Nanobody variants against a Duganella HigA antidote protein

The target is a HigA family addiction module antidote protein from Duganella.

Target sequence: MSASLQEIHPGEILREEFMKPLGLSEAELVSALDVPGGELIALIAEAGPVTQNLARALAAHFKVSVQFWLNLQAAYDAGMKENGGRQ

Starting nanobody, numbered sequentially along the chain: EVQLVESGGRLVRTGGSLRLSCAASGFTFSSYSMGWFRQAPGKEREVVAAIIGSPGVPWHADFVKGRFTISRDNAKNTVYLQMNSLKPEDTAVYYCAAGRSFITLLGGTGDNYWGQGTQVTVSS

Backbone model:
């Protein structure tokens, strides 16, 4: 039996693939990105999405593309549909 | 034991295409980010492309965007680099790498695993 597609929230990616390896706290990142803290905090907590503003700020800060961050969100949304999440 | 084995490097003409493969073993492939790096003589090793393990989203360096494509096949534990429109400047040893952290993999630092490299030579 094949496993289901994984639904990896972009917030988990931000925490585990970026913040933790770099030793960045939530507070440090909120200060560094200069975005409304509510959107970033929600993303980190997996309570909100990668918004366009967050994608631009994250891309600039971590030197990866805006589209990379938007694609993480799109993959999560697609996985949620397949596993009965939003649909 | 972790192993990364690159293959596919060879001599090609300017404008040609080449596909590199990297067979991985010894770890849960789908949990690792995979990347391709290259090092030309007299230059520092540089990241070419990477693909996060889950959900498999690719990233490409600006200097190869539109020409190179990274992909992975989790059923075969293999990561690929399709290289099109090759230029003499692409001549280098290409290395496969695996890391548990995408950002440290991109930096070529930390506890990444590395293959032995495969030579790509693009003739003018």
């Amino acid at each position: 039996m094949s496993a289901s597609l994984q639904e990896i929230h972009p917030g988990e990616i931000l925490r585990e693939e970026f913040m933790k390896p770099l030793g960045l706290s939530e507070a440090e990142l909120v200060s560094a990105l200069d975005v409304p803290g509510g959107e970033l905090i929600a993303l980190i907590a997996e309570a909100g999405p990668v918004t366009q503003n967050l994608a631009r700020a994250l891309a600039a800060h971590f030197k990866v593309s805006v589209q990379f961050w938007l694609n993480l969100q799109a993959a999560y949304d697609a996985g949620m549909k397949e596993n009965g999440g939003r649909q | 034991e972790v192993q990364l084995v690159e293959s596919g490097g060879r001599l090609v003409r300017t404008g040609g295409s080449l596909r590199l493969s990297c067979a991985a073993s010894g770890f849960t492939f789908s949990s690792y980010s995979m990347g391709w790096f290259r090092q030309a003589p007299g230059k520092e090793r540089e990241v070419v492309a990477a693909i996060i393990g889950s959900p498999g989203v690719p990233w490409h360096a600006d200097f190869v965007k539109g020409r190179f494509t990274i992909s992975r096949d989790n059923a075969k534990n293999t990561v690929y680099l399709q290289m099109n429109s090759l230029k003499p400047e692409d001549t280098a040893v290409y290395y496969c790498a695996a890391g548990r952290s995408f950002i440290t993999l991109l930096g070529g630092t930390g506890d990444n695993y590395w293959g032995q490299g495969t030579q790509v030579t693009v003739s003018s």

The structures and binding effects described here are model predictions, and experiments might show something different.

1. Is predicted binding better after Leu106His, or not? It is not; it is far worse. In the starting design, this CDR3 leucine only grazes the target's Val64, and with histidine the model finds no reliable placement for the nanobody. A polar ring may be unwelcome beside that nonpolar side chain, though so light a contact hardly explains the size of the loss.

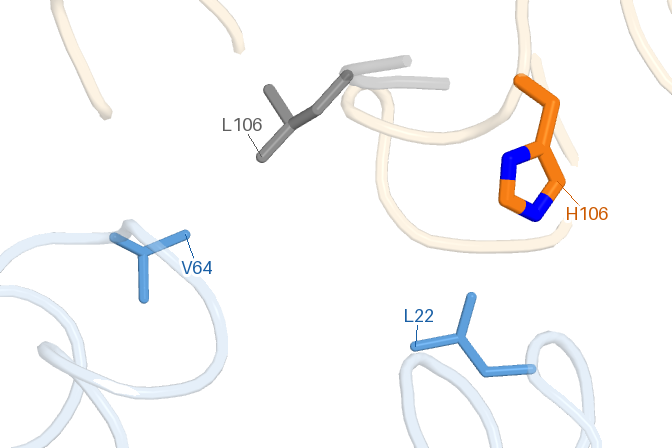
Leu106His, overlaid on the earlier pose near target Leu22 and Val64, with the old side chain gray, the new one orange and target residues blue. The close-ups each come from a single predicted structure, whose polar contacts are dashed; the description keeps to bonds found in a majority of the models.

2. Does Pro55Asp/Ser101Glu/Leu106Ile compromise binding relative to the starting design? Yes, severely, according to the prediction. Beforehand, Pro55 in CDR2 rests against target Ile13 and Leu72, while in CDR3 Ser101 meets target Pro21 and Leu106 brushes target Val64. The mutant has no dependable bound structure. Putting a carboxylate against nonpolar side chains could be costly, but the three edits cannot be judged separately.

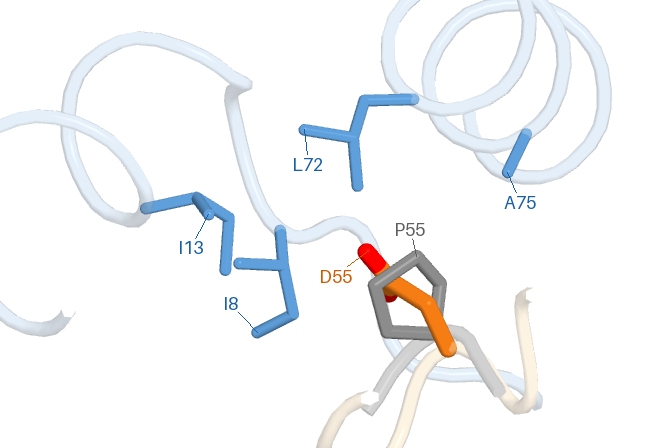
Pro55Asp, overlaid on the earlier pose near target Ile8, Ile13, Leu72 and Ala75.

3. Does Trp59Glu leave the nanobody binding better or worse? Far better in the model, and this mutant becomes the current lead. The CDR2 tryptophan lies against target Val64 and Phe68. Glutamate keeps both contacts and also reaches target Ser65, hydrogen bonding to its backbone and its side chain. A carboxylate is a good acceptor for backbone NH and hydroxyl groups, which probably explains the gain.

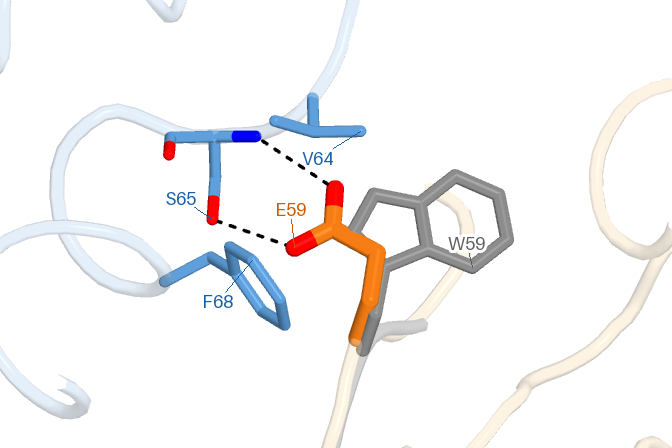
Trp59Glu beside target Val64, Ser65 and Phe68.

4. Would the Phe102Val mutant outcompete the current lead for the target? No, it is expected to lose by a wide margin. Phe102 in CDR3 spans target Glu17, Phe18 and Phe68. Valine retains the backbone hydrogen bond to Glu17 but nestles only against Phe18. It seems too short to bridge the two aromatic rings, and a new contact between binder Pro55 and target Ile8 does not compensate.

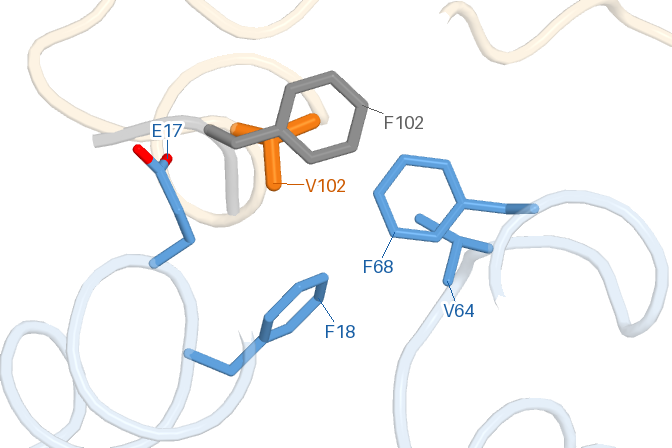
Phe102Val among target Glu17, Phe18, Val64 and Phe68.

5. Is binding better after Glu59Phe, or not? No, it is predicted to be much worse. Phenylalanine still touches target Val64 and Ser65, but gives up the hydrogen bonds to Ser65 and the contact with Phe68. Elsewhere, binder Ile103 gains contact with target Phe62, while binder Pro55 parts from target Ala75. As with tryptophan, aromatic bulk appears a poor substitute for glutamate's polar bonds.

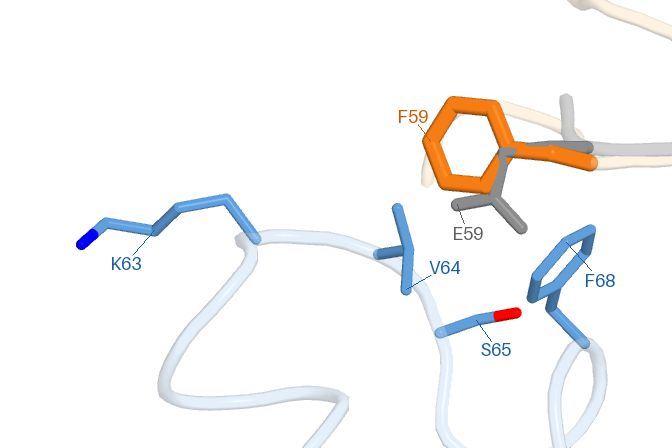
Glu59Phe beside target Lys63, Val64, Ser65 and Phe68.

6. Does Pro58Tyr compromise binding relative to the current lead? Yes, computed binding falls sharply. Either residue at this CDR2 position only skims target Phe68. The mutant even adds a contact from binder Ile52 to that ring, and a backbone hydrogen bond between binder Ile103 and target Glu17. The contacts do not explain the loss; perhaps proline's rigidity helps shape the loop.

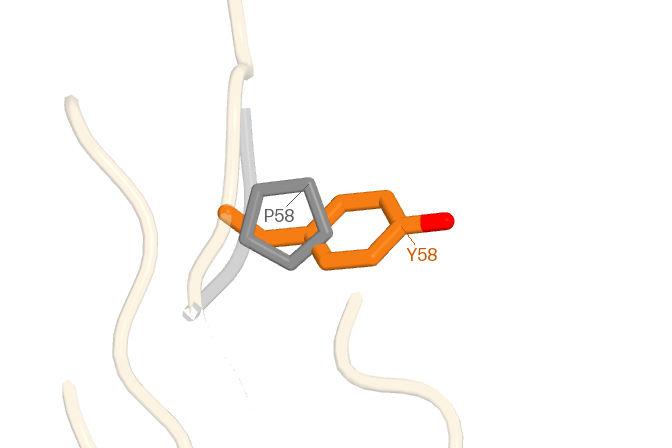
Pro58Tyr, with no target residue close enough to be drawn.

7. Does Ile52Trp leave binding better or worse than in the current lead? Far worse, the model predicts. Ile52 in CDR2 sits against target Ile13 and Glu17, whereas the tryptophan mutant cannot be placed on the target with any certainty. The likely difficulty is size, since an indole needs much more room than an isoleucine side chain.

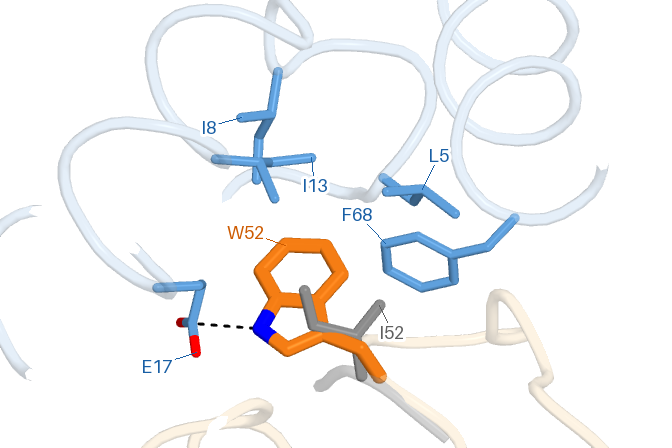
Ile52Trp among target Leu5, Ile8, Ile13, Glu17 and Phe68.

8. Would the Glu59Gly mutant outcompete the current lead? No, it is predicted to lose badly. Without a side chain, position 59 loses its hydrogen bonds to target Ser65 and its contact with Val64, leaving only faint touches on Phe68 and Leu72. Binder Pro55 also separates from target Ile13 and Ala75. This suggests that glutamate contributes something of its own, beyond replacing a bulky tryptophan.

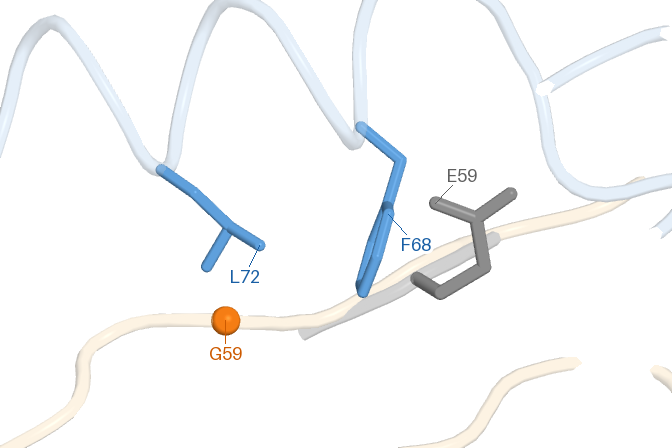
Glu59Gly near target Phe68 and Leu72, with the earlier binder overlaid on the new pose.

9. Is binding better after Ser101Tyr, or not? Not better; predicted binding is about the same, so the current lead keeps serine. Both side chains lean on target Pro21, and the larger ring finds no further partner. This CDR3 position apparently has room to spare, with little to gain from filling it.

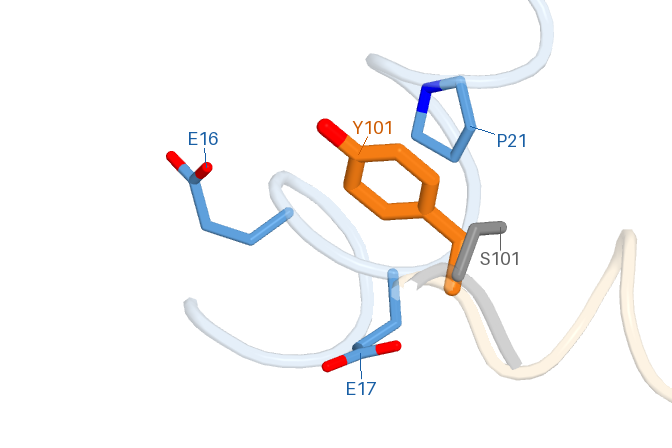
Ser101Tyr near target Glu16, Glu17 and Pro21.

10. Does Ser33Asn/Gly53Asn/Leu106Ile compromise binding? No, it is a predicted improvement, and all three edits enter the current lead. In CDR1, Asn33 hydrogen bonds to target Glu17, which serine scarcely reaches. In CDR2, Asn53 lightly touches the same glutamate, where glycine has no lasting contact. Ile106 grazes target Val64 just as leucine does, and binder Ile103 gains a hydrogen bond from its backbone to that of Glu17. Better polar pairing around Glu17 is a plausible cause, though no single edit can be credited.

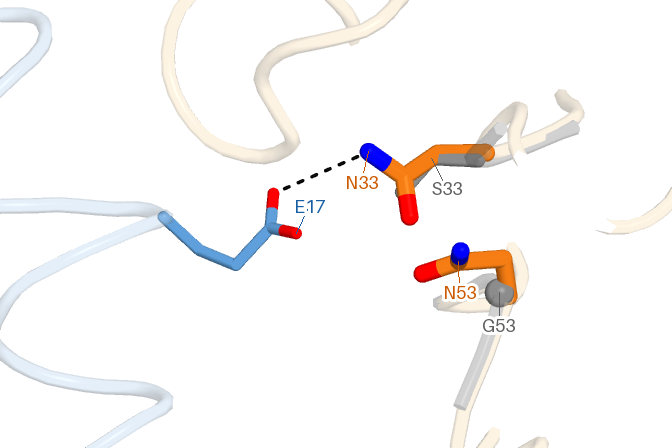
Ser33Asn/Gly53Asn beside target Glu17.

11. Does Gly56Ser/Ser101Ala/Leu105Ile leave binding better or worse? Much worse, as modelled. Position 56 in CDR2 and position 105 in CDR3 make no consistent target contact before or after. Ala101 keeps serine's contact with target Pro21, and binder Ile106 settles against target Val64. These contacts do not account for the drop. A change in loop shape is possible, but which edit matters is unresolved.

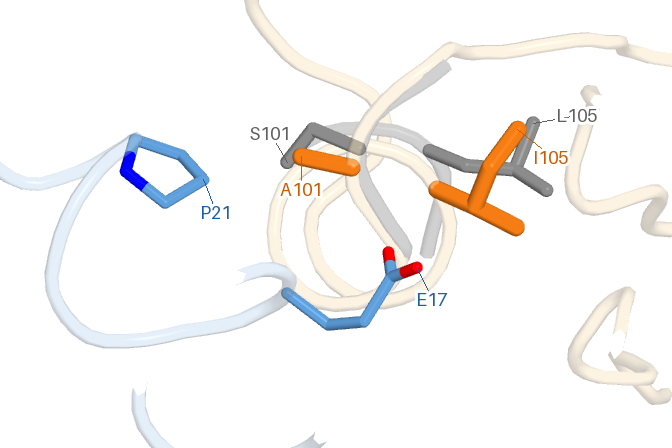
Ser101Ala/Leu105Ile with target Glu17 and Pro21.

12. Would the Glu59Arg mutant outcompete the current lead? No, the prediction puts it far behind. Glutamate fits against target Val64, Ser65 and Phe68, while arginine leaves the model without a trustworthy binding arrangement. Arginine is longer and positively charged, and its side chain donates hydrogen bonds, so it probably cannot reproduce glutamate's pairing with Ser65.

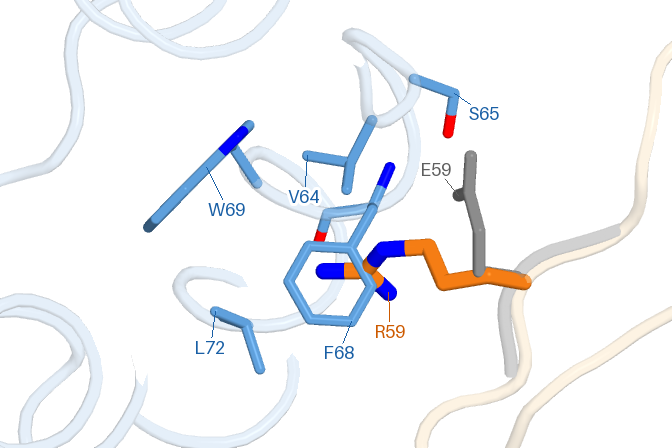
Glu59Arg, overlaid on the earlier pose near target Val64, Ser65, Phe68, Trp69 and Leu72.

13. Does Val57Asp compromise binding relative to the current lead? Yes, the predicted loss is large. Val57 in CDR2 lies along a target helix, against Phe68, Asn71 and Leu72, and aspartate keeps only the Phe68 contact. This mostly nonpolar patch probably offers a charged group little in return for shedding its water.

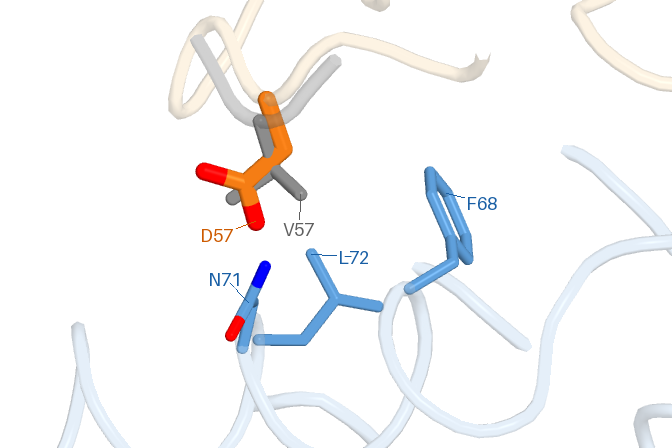
Val57Asp beside target Phe68, Asn71 and Leu72.

14. Does Val57Ile leave binding better or worse? Neither; computed binding looks about equal, and valine stays. Isoleucine meets the same target residues, Phe68, Asn71 and Leu72. Keeping a branched hydrocarbon seems to preserve the fit, with no evident benefit from the extra carbon.

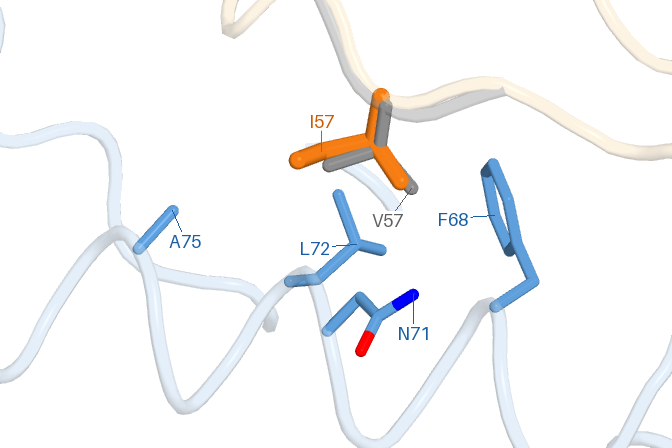
Val57Ile beside target Phe68, Asn71, Leu72 and Ala75.

15. Would the Ser54Asp mutant outcompete the current lead? Plausibly not; the model has them evenly matched, and serine is retained. Ser54 in CDR2 makes only glancing contact with target Gln6, Ile8 and Ile13, and aspartate still brushes the two isoleucines. So loosely held a side chain may stay hydrated, which would make its charge easy to tolerate.

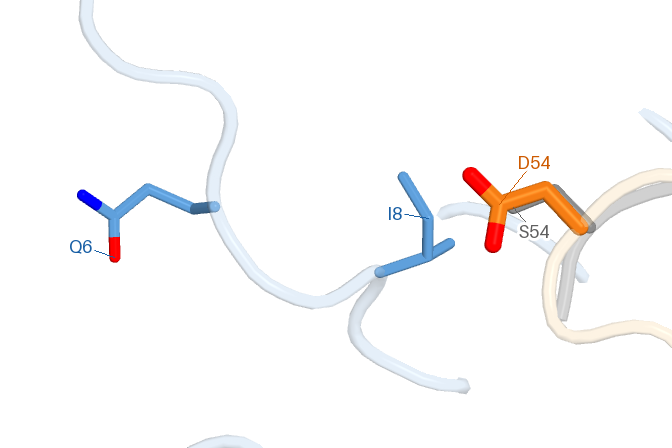
Ser54Asp near target Gln6 and Ile8.

16. Is binding better after Phe102Gly, or not? No, it is computed to be far worse. Glycine removes the side chain that lies against target Glu17, Phe18 and Phe68, and no convincing complex emerges. Together with the valine mutant, this points to the ring as a hydrophobic anchor, although glycine may also loosen CDR3.

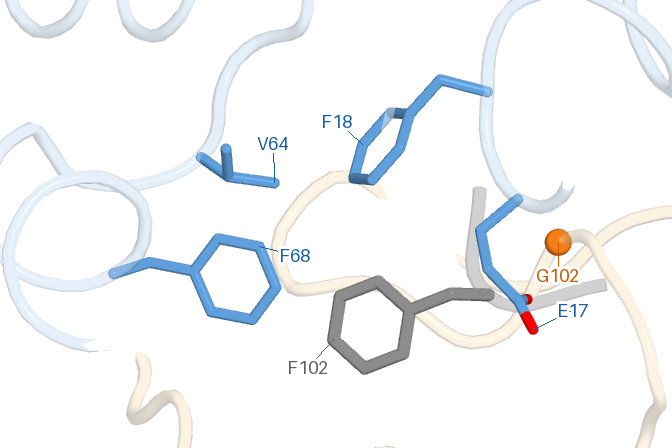
Phe102Gly, overlaid on the earlier pose near target Glu17, Phe18, Val64 and Phe68.

17. Does Val57His compromise binding? Yes, heavily, in the prediction. Histidine stays against target Asn71 and Leu72 but loses valine's contact with Phe68, and binder Pro55 lets go of target Ala75. Set beside aspartate and isoleucine, it suggests that this site prefers a branched aliphatic side chain to a polar one.

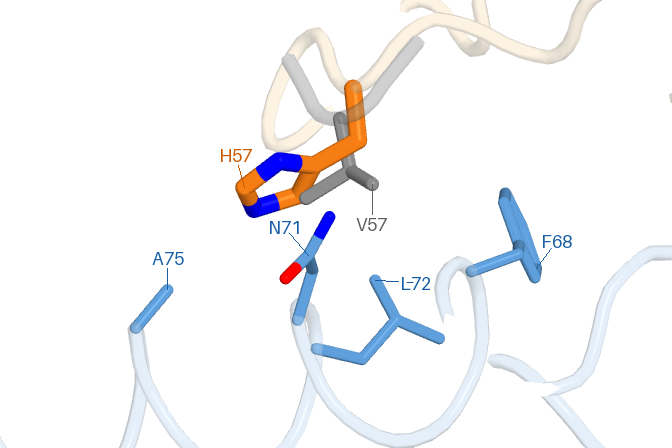
Val57His beside target Phe68, Asn71, Leu72 and Ala75.

18. Does Asn53Lys leave binding better or worse? Better, the model predicts, and lysine joins the current lead. Where asparagine only just reaches target Glu17, lysine forms a salt bridge with it. Its greater length and positive charge probably supply the gain by giving that carboxylate a complementary partner.

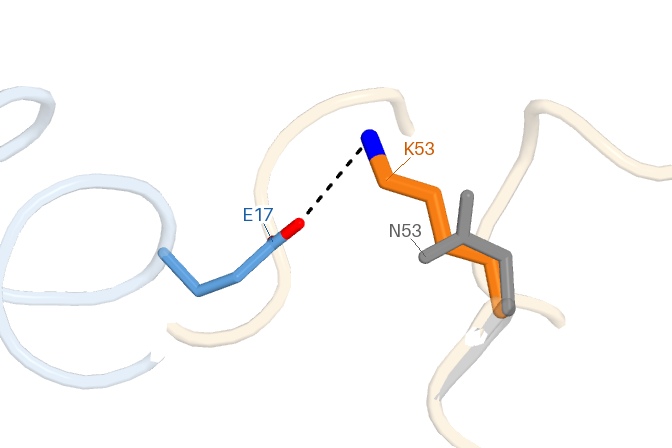
Asn53Lys beside target Glu17.

19. Would the Ile52Phe mutant outcompete the current lead? No, it is expected to lose by a long way. Ile52 now rests on target Glu17, and phenylalanine extends to Ile13 and Phe68 as well. However, binder Phe102 no longer lies against Glu17, and binder Ile103 loses its backbone hydrogen bond to that residue. As with tryptophan, the ring may be too bulky, here gaining contacts at the expense of CDR3.

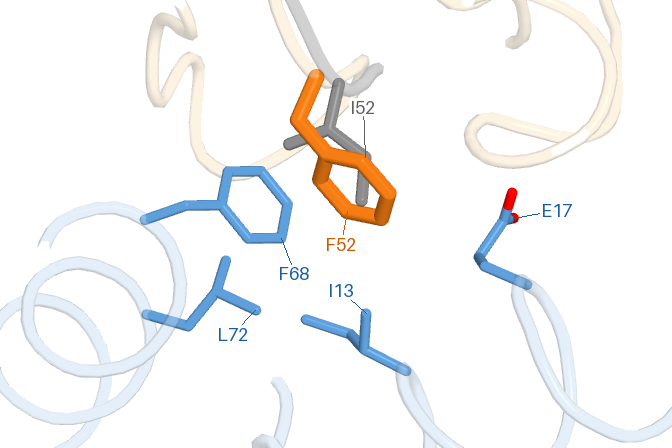
Ile52Phe among target Ile13, Glu17, Phe68 and Leu72.

The best design overall carries Ser33Asn/Gly53Lys/Trp59Glu/Leu106Ile relative to the start. It is predicted to bind far better than the starting nanobody, and its interface is modelled with confidence.

Final sequence: EVQLVESGGRLVRTGGSLRLSCAASGFTFSSYNMGWFRQAPGKEREVVAAIIKSPGVPEHADFVKGRFTISRDNAKNTVYLQMNSLKPEDTAVYYCAAGRSFITLIGGTGDNYWGQGTQVTVSS

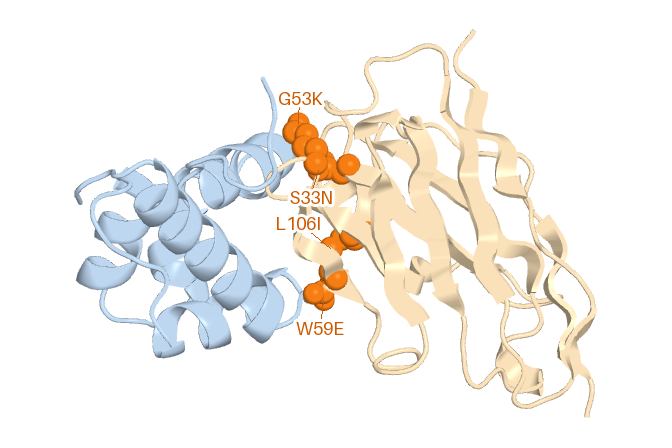
The whole final complex, with the target pale blue, the binder pale orange and side chains that differ from the start as orange spheres.

Against this target, the predictions favor a hydrophobic center supported by specific polar contacts. In CDR3, the large ring of Phe102 bridges target Phe18 and Phe68, while Ile103 covers target Phe18, Pro21, Leu22 and Phe62. In CDR2, valine or isoleucine at 57 suits target Phe68, Asn71 and Leu72, and Pro55 rests on target Leu72 and Ala75.

The favored polar contacts gather at two target residues. Ser65 is best served by glutamate at binder position 59, which outperforms tryptophan, phenylalanine, glycine and arginine. Glu17 takes a salt bridge from binder Lys53, a hydrogen bond from Asn33, and further hydrogen bonds from the backbone of Phe102 and Ile103.

The predictions tolerate aspartate at binder position 54 and tyrosine at 101 without rewarding either. They argue against aromatic bulk at 52, aspartate or histidine at 57, tyrosine in place of Pro58, small residues at 102 and histidine at 106.